Scientist: A loop tyrosine stands out at this site on an Actinomycetes acetyltransferase, the target of a 94-residue minibinder.

The target sequence: MEHVIRRVRAEEWARARDLRLAALQDPLAPIAFYESYEQALGQPDSFWQERTSSAAAGVDVVQFVAEAPDGRWDGTVSVLVEPKGSARIGKPAPVDQTHVVGVFVRAEARGSGLAAELFRAALDWSWALDEPRVDRVRLLFHEDNERAAGLYRKVGFVPSDDTAPVPEDPPAREYEIRR

The starting binder: MSSRARILSVEVDIDPEKKTVRIKLRFEYEGGIVEAEVIIKSEKVEEYAKMPRKLSVVLDLNGDEIVDKVSEKTGIDKEFLRKALIILLYNDDL

Backbone model:
Amino acid sequence: MEHVIRRVRAEEWARARDLRLAALQDPLAPIAFYESYEQALGQPDSFWQERTSSAAAGVDVVQFVAEAPDGRWDGTVSVLVEPKGSARIGKPAPVDQTHVVGVFVRAEARGSGLAAELFRAALDWSWALDEPRVDRVRLLFHEDNERAAGLYRKVGFVPSDDTAPVPEDPPAREYEIRR
Amino acid sequence: MSSRARILSVEVDIDPEKKTVRIKLRFEYEGGIVEAEVIIKSEKVEEYAKMPRKLSVVLDLNGDEIVDKVSEKTGIDKEFLRKALIILLYNDDL
């Protein structure tokens, strides 16, 4: 038991910013995130403060961090709440659901099962939601990312039935877990 | 004020001649649909015109300017709009 998985606190916005910047410098960042390092670096403190405050509140979004015994943050996951009828651009949510985003584990912490622990926290949080009570958890990943696909299947995700990509997005697949 | 911070759609149109980005947003707010259209000037419009993803353009723009202009047009509180914009921008993440 090496890491504690816990929700970020609003006052930790500078650490959350630093962890996001580290994620954006990772060699996998171009197929894992749309935002560039330069775009993130240019954001004012108020952006990071609001982002972290919202993620700490756990109403529209939550962020978990994996904290090592020495206090270092080695990974993170975020979960968006998507009530039925809400939509990421153009397509309404078919049911009350959550959407896992922003998954990152530092290279030196990979292969230890930490990503699975972060997903368990995300899933447990999602299933515990009361308003709304969600019927599924979804995620998107780049279609060429077979290693991620393998990890998601091991966690329990399966391909969604209705995932035609938007033409302006990179080719992505949607996987899901239903209640 | 228990409304979720939801943006239902974003349209982004780029005008290289005028060096402007037009952003049209639709929100669910207090049980209704609110629409706002704002114009942002940018020296980066030629770069933006080449981007395949509209959310990447919004992410690159000055979020405070967007919030200020939408608040002026709609009367909606800036704190709510800032939160809504941040939630929208999480969706530019895989």

Colleague: All structures and substitution effects here are inferred from computation, not measured. Substitutions are always in the binder, and the partners they touch belong to the target. Each step is compared with the parent sequence, the best design so far.

Scientist: Binder Arg6 grazes Pro83, Tyr90 lies against Arg51, Val61, Ser78 and Leu80, and terminal Leu94 meets Tyr34 and Leu140. How does p.Arg6Lys + p.Tyr90Ala + p.Leu94Met alter the interaction?

Colleague: The predicted interaction is greatly diminished, and no reliable pose emerges. Removing the ring at 90 plausibly empties a pocket, though that substitution isn't isolated.

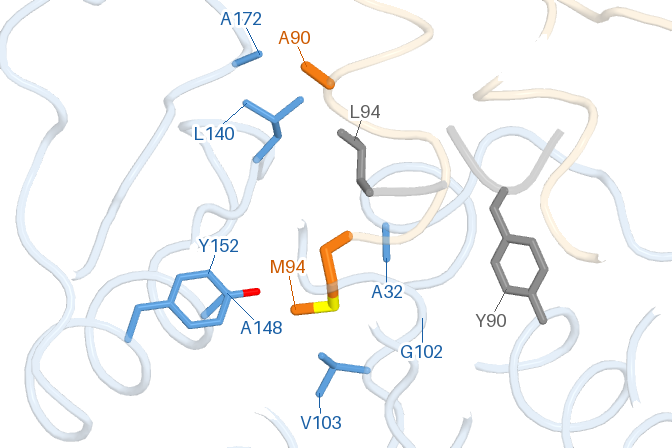
Binder p.Leu94Met + p.Tyr90Ala, old side chains gray and new orange, with target Ala32, Leu140 and Tyr152 in blue. The close-ups each come from a single predicted structure, whose polar contacts are dashed; the description keeps to bonds found in a majority of the models.

Scientist: In the binder's loops, Pro52 brushes Glu168, and Asp92 pairs backbones with Tyr34. After p.Pro52Lys + p.Asp92Trp, how well does it bind?

Colleague: Less well, by prediction. Lys52 meets target Asp169, while Trp92 rests on Tyr34 and Ile89 without the backbone bond, a loss its bulk may not repay.

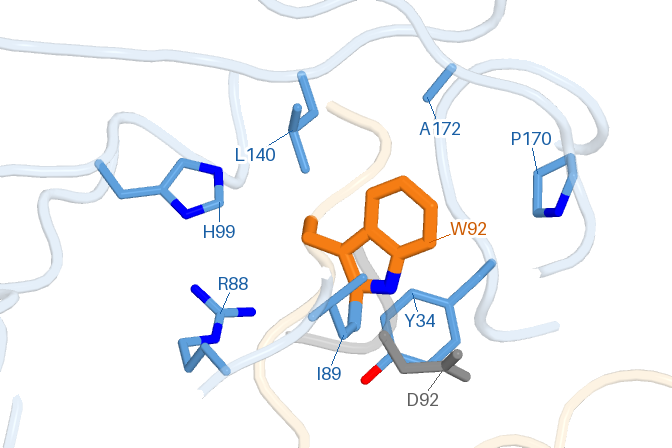
Binder p.Asp92Trp with target Tyr34 and Ile89, the old binder overlaid on the new pose.

Scientist: The binder's helical Leu59 touches Glu35 and Gln43, and tail residue Asn91 bonds to Arg88. Is binding worse or better with p.Leu59Asn + p.Asn91Glu?

Colleague: Better in the model, so this becomes the parent sequence. Asn59 hydrogen-bonds to target Glu35 and Gln43, while Glu91 stays against Arg88 without the bond. An amide probably suits the polar surroundings of 59, although both substitutions could contribute.

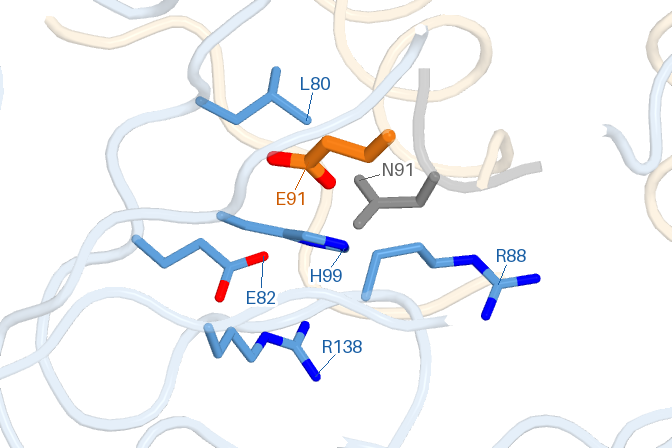
Binder p.Asn91Glu with target Leu80, Glu82 and Arg88.

Scientist: Binder Leu89 skims Phe47, Tyr90 sits among Arg51, Val61 and Leu80, and Glu91 touches Arg88. Does p.Leu89Ser + p.Tyr90Phe + p.Glu91Asn weaken or strengthen the grip?

Colleague: It strengthens the predicted grip, and all three carry forward. Ser89 hydrogen-bonds to target Arg51, Phe90 keeps the pocket, and the restored Asn91 makes only glancing contacts. The partly nonpolar pocket may prefer a ring without a hydroxyl, but the credit can't be divided.

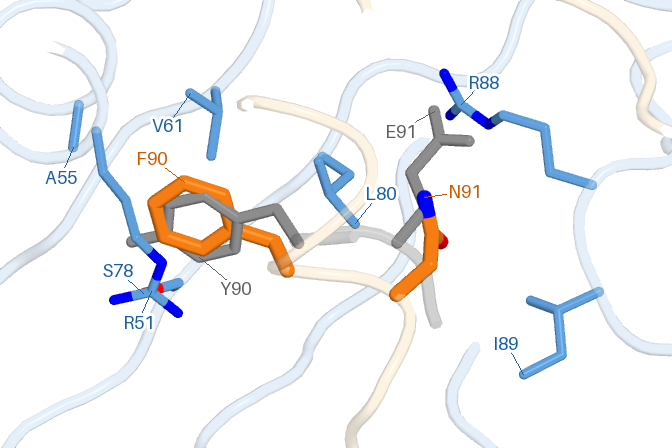
Binder p.Tyr90Phe + p.Glu91Asn with target Arg51, Val61, Leu80 and Arg88.

Scientist: Binder Arg26, on a strand, hardly reaches Gly85. Asp93 salt-bridges Arg20 but lies near Glu35. How does p.Arg26His + p.Asp93Leu change affinity?

Colleague: It raises the expected affinity, giving a new parent sequence. His26 has no lasting contact, while Leu93 nestles against target Tyr34, Leu140 and Ala172. Nonpolar packing and relief from charge repulsion probably outweigh the lost bridge.

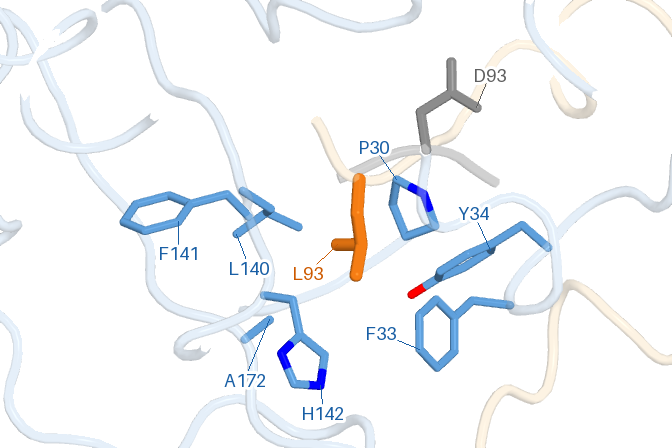
Binder p.Asp93Leu with target Tyr34, Leu140 and Ala172, the old binder overlaid on the new pose.

Scientist: Binder Arg6 now salt-bridges Asp60, Ile87 covers Ser54, Asp60 and Val61, and Asp92 pairs with Arg20. What does p.Arg6Asn + p.Ile87His + p.Asp92Tyr do to the interaction?

Colleague: The computed interaction is sharply diminished. Asn6 bonds to target Arg88 and Tyr92 to Arg20 and Arg51, while His87 scarcely makes contact. Neutral hydrogen bonds apparently can't replace the charge pairs and packing.

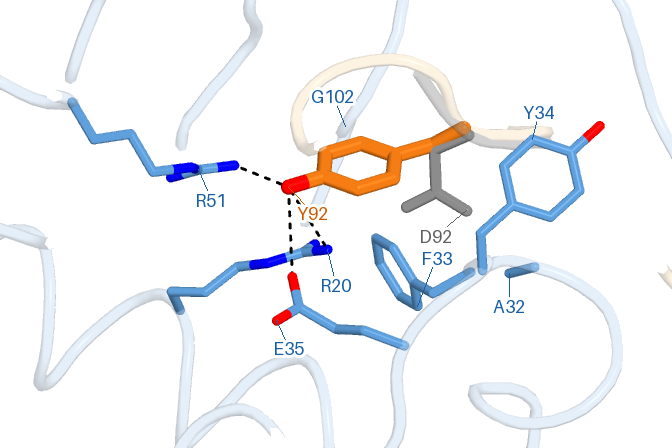
Binder p.Asp92Tyr with target Arg20, Phe33 and Arg51.

Scientist: Binder Arg4 touches Val59 and salt-bridges Asp60, while Leu93 meets Tyr34 and Leu140. How well does it bind after p.Arg4Lys + p.Leu93Asp?

Colleague: Less well, the model suggests. Lys4 loses steady contact, and Asp93 returns to target Arg20, leaving the nonpolar patch. Either loss could matter.

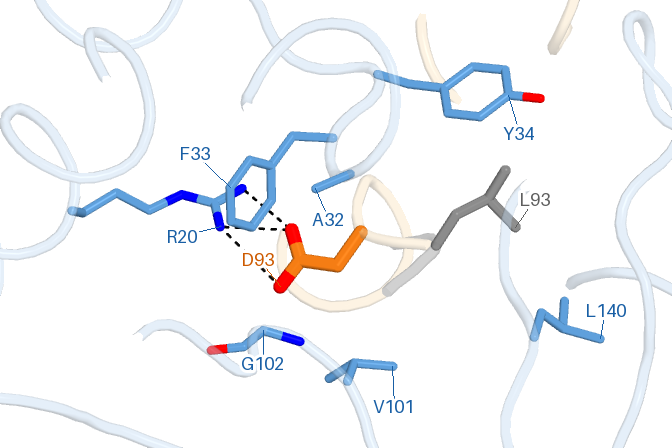
Binder p.Leu93Asp with target Arg20, Tyr34 and Leu140.

Scientist: Binder Arg53 lies against Tyr34 and Glu168, and Leu88 against Arg88. Is binding worse or better with p.Arg53Glu + p.Leu88Tyr?

Colleague: Predicted to be worse. Tyr88 keeps target Arg88, but Glu53 retains only Tyr34, perhaps repelled by the acidic loop carrying Glu168.

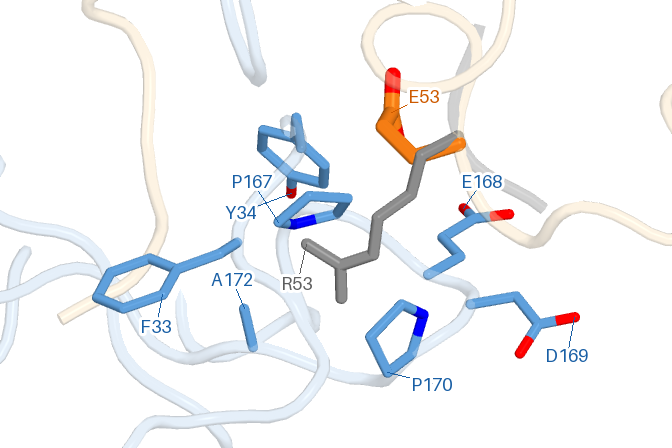
Binder p.Arg53Glu with target Tyr34, Glu168 and Asp169.

Scientist: On the binder's last helix, Ser89 now only skims Arg20, Phe47 and Arg51, while Phe90 fills its pocket. Does p.Ser89Gln + p.Phe90Leu weaken or strengthen the grip?

Colleague: It greatly weakens the modelled grip, and the binder shifts. Gln89 grazes target Phe47, and Leu90 misses Ser78, suggesting that leucine fills the pocket less fully.

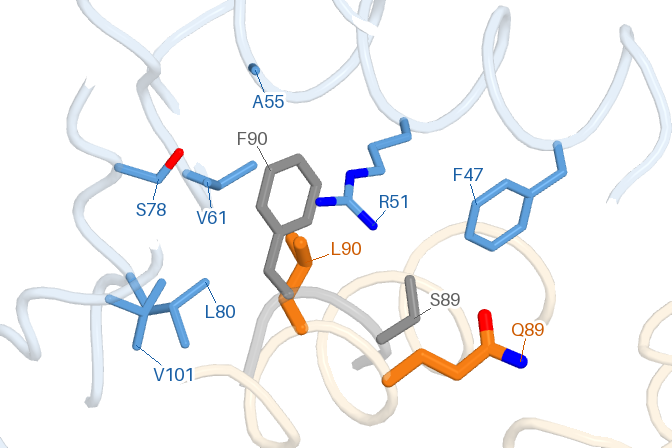
Binder p.Ser89Gln + p.Phe90Leu with target Phe47, Arg51 and Ser78.

Scientist: Binder Ser56 brushes Tyr34, and Asn59 hydrogen-bonds with Gln39 and the Tyr34 backbone. How does p.Ser56Ile + p.Asn59Ser change affinity?

Colleague: Predicted affinity falls steeply. The pose moves, Ile56 finds no steady partner, and Ser59 just reaches target Gln43. Serine may be too short to bond as asparagine does.

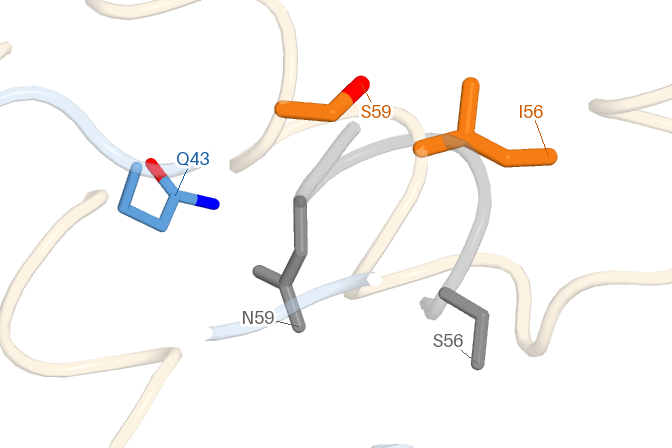
Binder p.Ser56Ile + p.Asn59Ser with target Gln43, the old binder overlaid on the new pose.

Scientist: Binder Arg6 engages Asp60 and Pro83, and Leu55 contacts Tyr34 and Ile89. How does p.Arg6Pro + p.Leu55Phe alter the interaction?

Colleague: It is diminished in the prediction. Pro6 cannot form the salt bridge, and Phe55 trades target Tyr34 for Arg88. Both changes plausibly cost something.

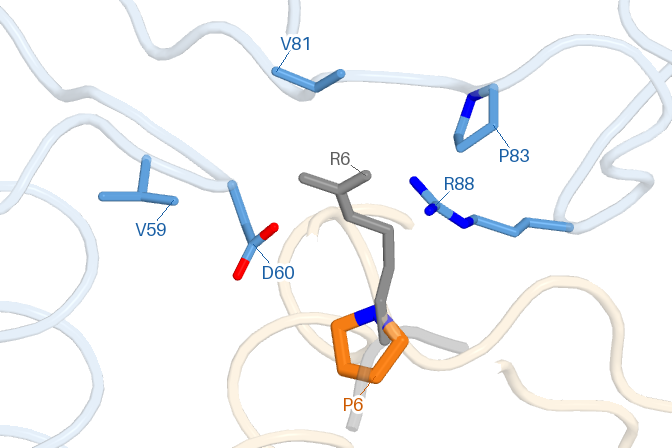
Binder p.Arg6Pro with target Asp60 and Pro83.

Scientist: Binder Pro52 touches Asp169, Arg53 meets Tyr34 and Glu168, and Ile86 rests on Phe47, Glu50 and Arg51. After p.Pro52Leu + p.Arg53His + p.Ile86Met, how well does it bind?

Colleague: Far less well, as computed. Leu52 loosens from target Asp169, His53 touches Tyr34 and Asp169, and Met86 keeps the same partners. These contacts don't explain so large a drop.

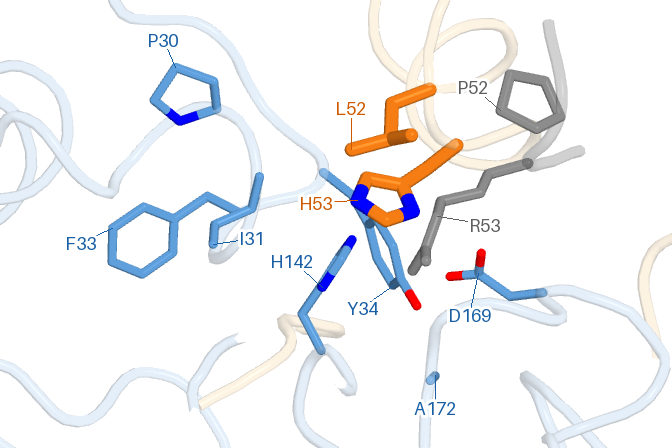
Binder p.Pro52Leu + p.Arg53His with target Tyr34 and Asp169.

Scientist: Binder Leu55 spans Tyr34 and Ile89, and Asp92 salt-bridges Arg20. Is binding worse or better with p.Leu55Ala + p.Asp92Thr?

Colleague: Much worse, by prediction. Ala55 loses steady contact, and Thr92 lies against target Phe33. Giving up both nonpolar packing and a charge pair is the likely cause.

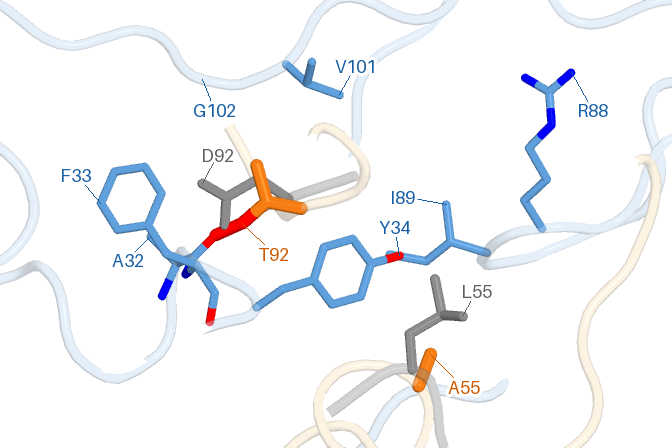
Binder p.Leu55Ala + p.Asp92Thr with target Phe33, Tyr34 and Ile89.

Scientist: Binder Lys83 touches Glu50, Phe90 occupies its pocket, and Leu94 now sits among Val100, Val101, Phe119 and Leu139. Does p.Lys83Arg + p.Phe90Leu + p.Leu94Phe weaken or strengthen the grip?

Colleague: It weakens the expected grip. Arg83 keeps target Glu50, Leu90 again misses Ser78, and Phe94 moves toward Ala32 and Ala148, perhaps too bulky for leucine's niche.

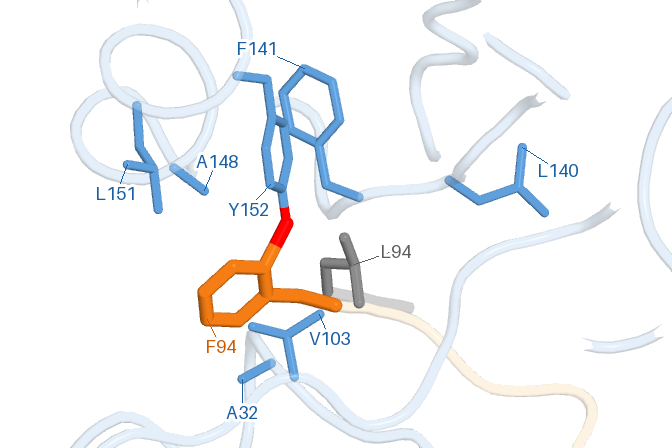
Binder p.Leu94Phe with target Ala32, Ala148 and Tyr152.

Scientist: Binder Phe90 and Asn91 share Leu80, and Asn91 also touches Ile89. How does p.Phe90Trp + p.Asn91Ala change affinity?

Colleague: It lowers the predicted affinity. Trp90 additionally reaches target Ala55 and Gln63, but Ala91 loses Leu80, and binder Leu55 and Asn59 lose contacts with Tyr34. The larger ring may unsettle the fit elsewhere.

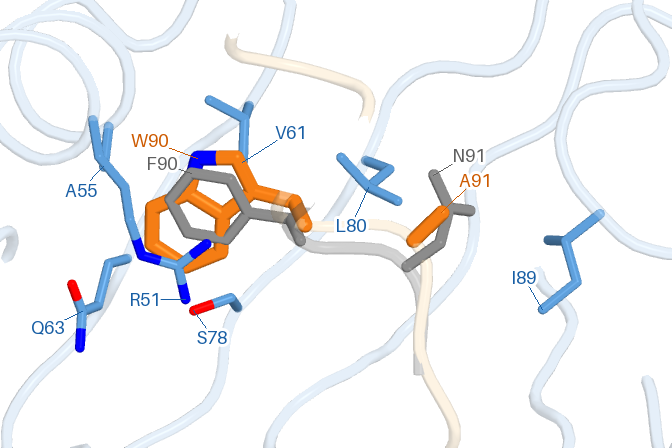
Binder p.Phe90Trp + p.Asn91Ala with target Ala55, Gln63 and Leu80.

Scientist: Binder Ile7 bonds through its backbone to Arg88, and Asn59 bonds to Tyr34 and Gln39. What does p.Ile7His + p.Asn59His do to the interaction?

Colleague: The modelled interaction is greatly diminished. His7 leans on target Pro83 and Ser86, and His59 on Tyr34 and Glu35. That packing seems a poor exchange for the hydrogen bonds.

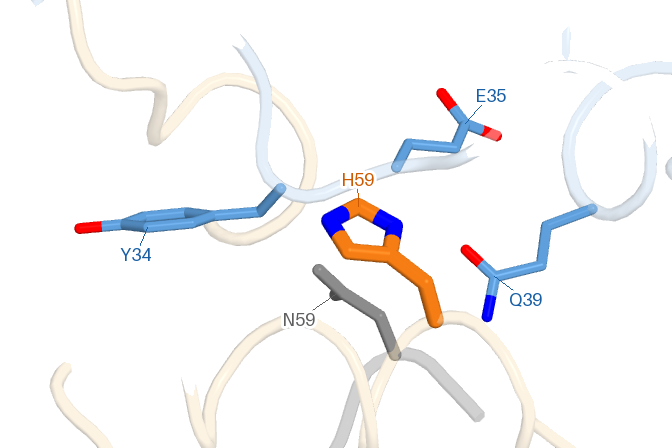
Binder p.Asn59His with target Tyr34, Glu35 and Gln39.

Scientist: Binder Arg53 contacts Tyr34 and Glu168, and Lys83 contacts Glu50. After p.Arg53His + p.Lys83Tyr, how well does it bind?

Colleague: About as well, by prediction, so the parent sequence stays. His53 keeps target Tyr34 and hydrogen-bonds to Glu168, while Tyr83 bonds to Asp60. These gains may offset contacts lost along the binder's first strand.

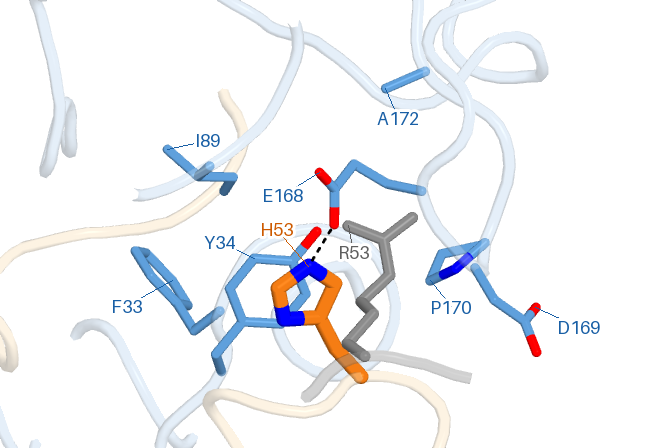
Binder p.Arg53His with target Tyr34, Ile89 and Glu168.

Scientist: Which design ranks best overall?

Colleague: The one from step five, predicted to bind far better than the start. It carries p.Arg26His + p.Leu59Asn + p.Leu89Ser + p.Tyr90Phe + p.Asp93Leu, and its interface is modelled with confidence.

Its sequence: MSSRARILSVEVDIDPEKKTVRIKLHFEYEGGIVEAEVIIKSEKVEEYAKMPRKLSVVNDLNGDEIVDKVSEKTGIDKEFLRKALIILSFNDLL

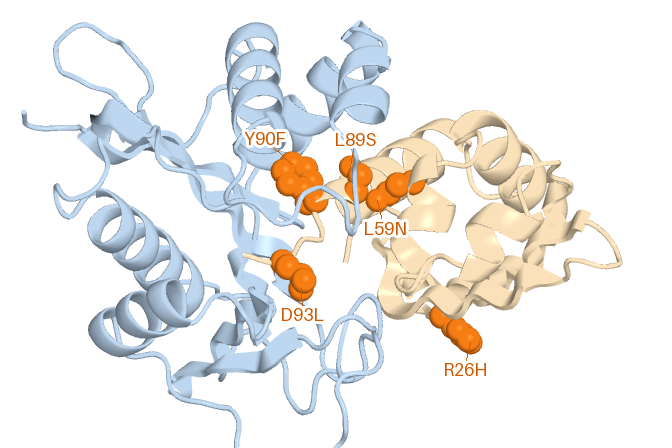
The whole complex, target pale blue and binder pale orange, with side chains that differ from the start as orange spheres.

Scientist: What does this target want from a binder?

Colleague: Substitutions come in groups, so individual preferences are inferences. The predictions favor phenylalanine at binder position 90, against target Arg51, Val61, Ser78 and Leu80, supported by isoleucines at 86 and 87. In the tail they favor aspartate at 92 for target Arg20, then leucines at 93 and 94 for the nonpolar surfaces around Leu140. Beside target Tyr34 they favor leucine at 55 and a hydrogen-bonding asparagine at 59, and near Asp60, arginines at 4 and 6.

Designs rank lower when they shrink or enlarge the ring at 90, remove those salt bridges, replace the amide at 59, or put an acid at 53 or 93.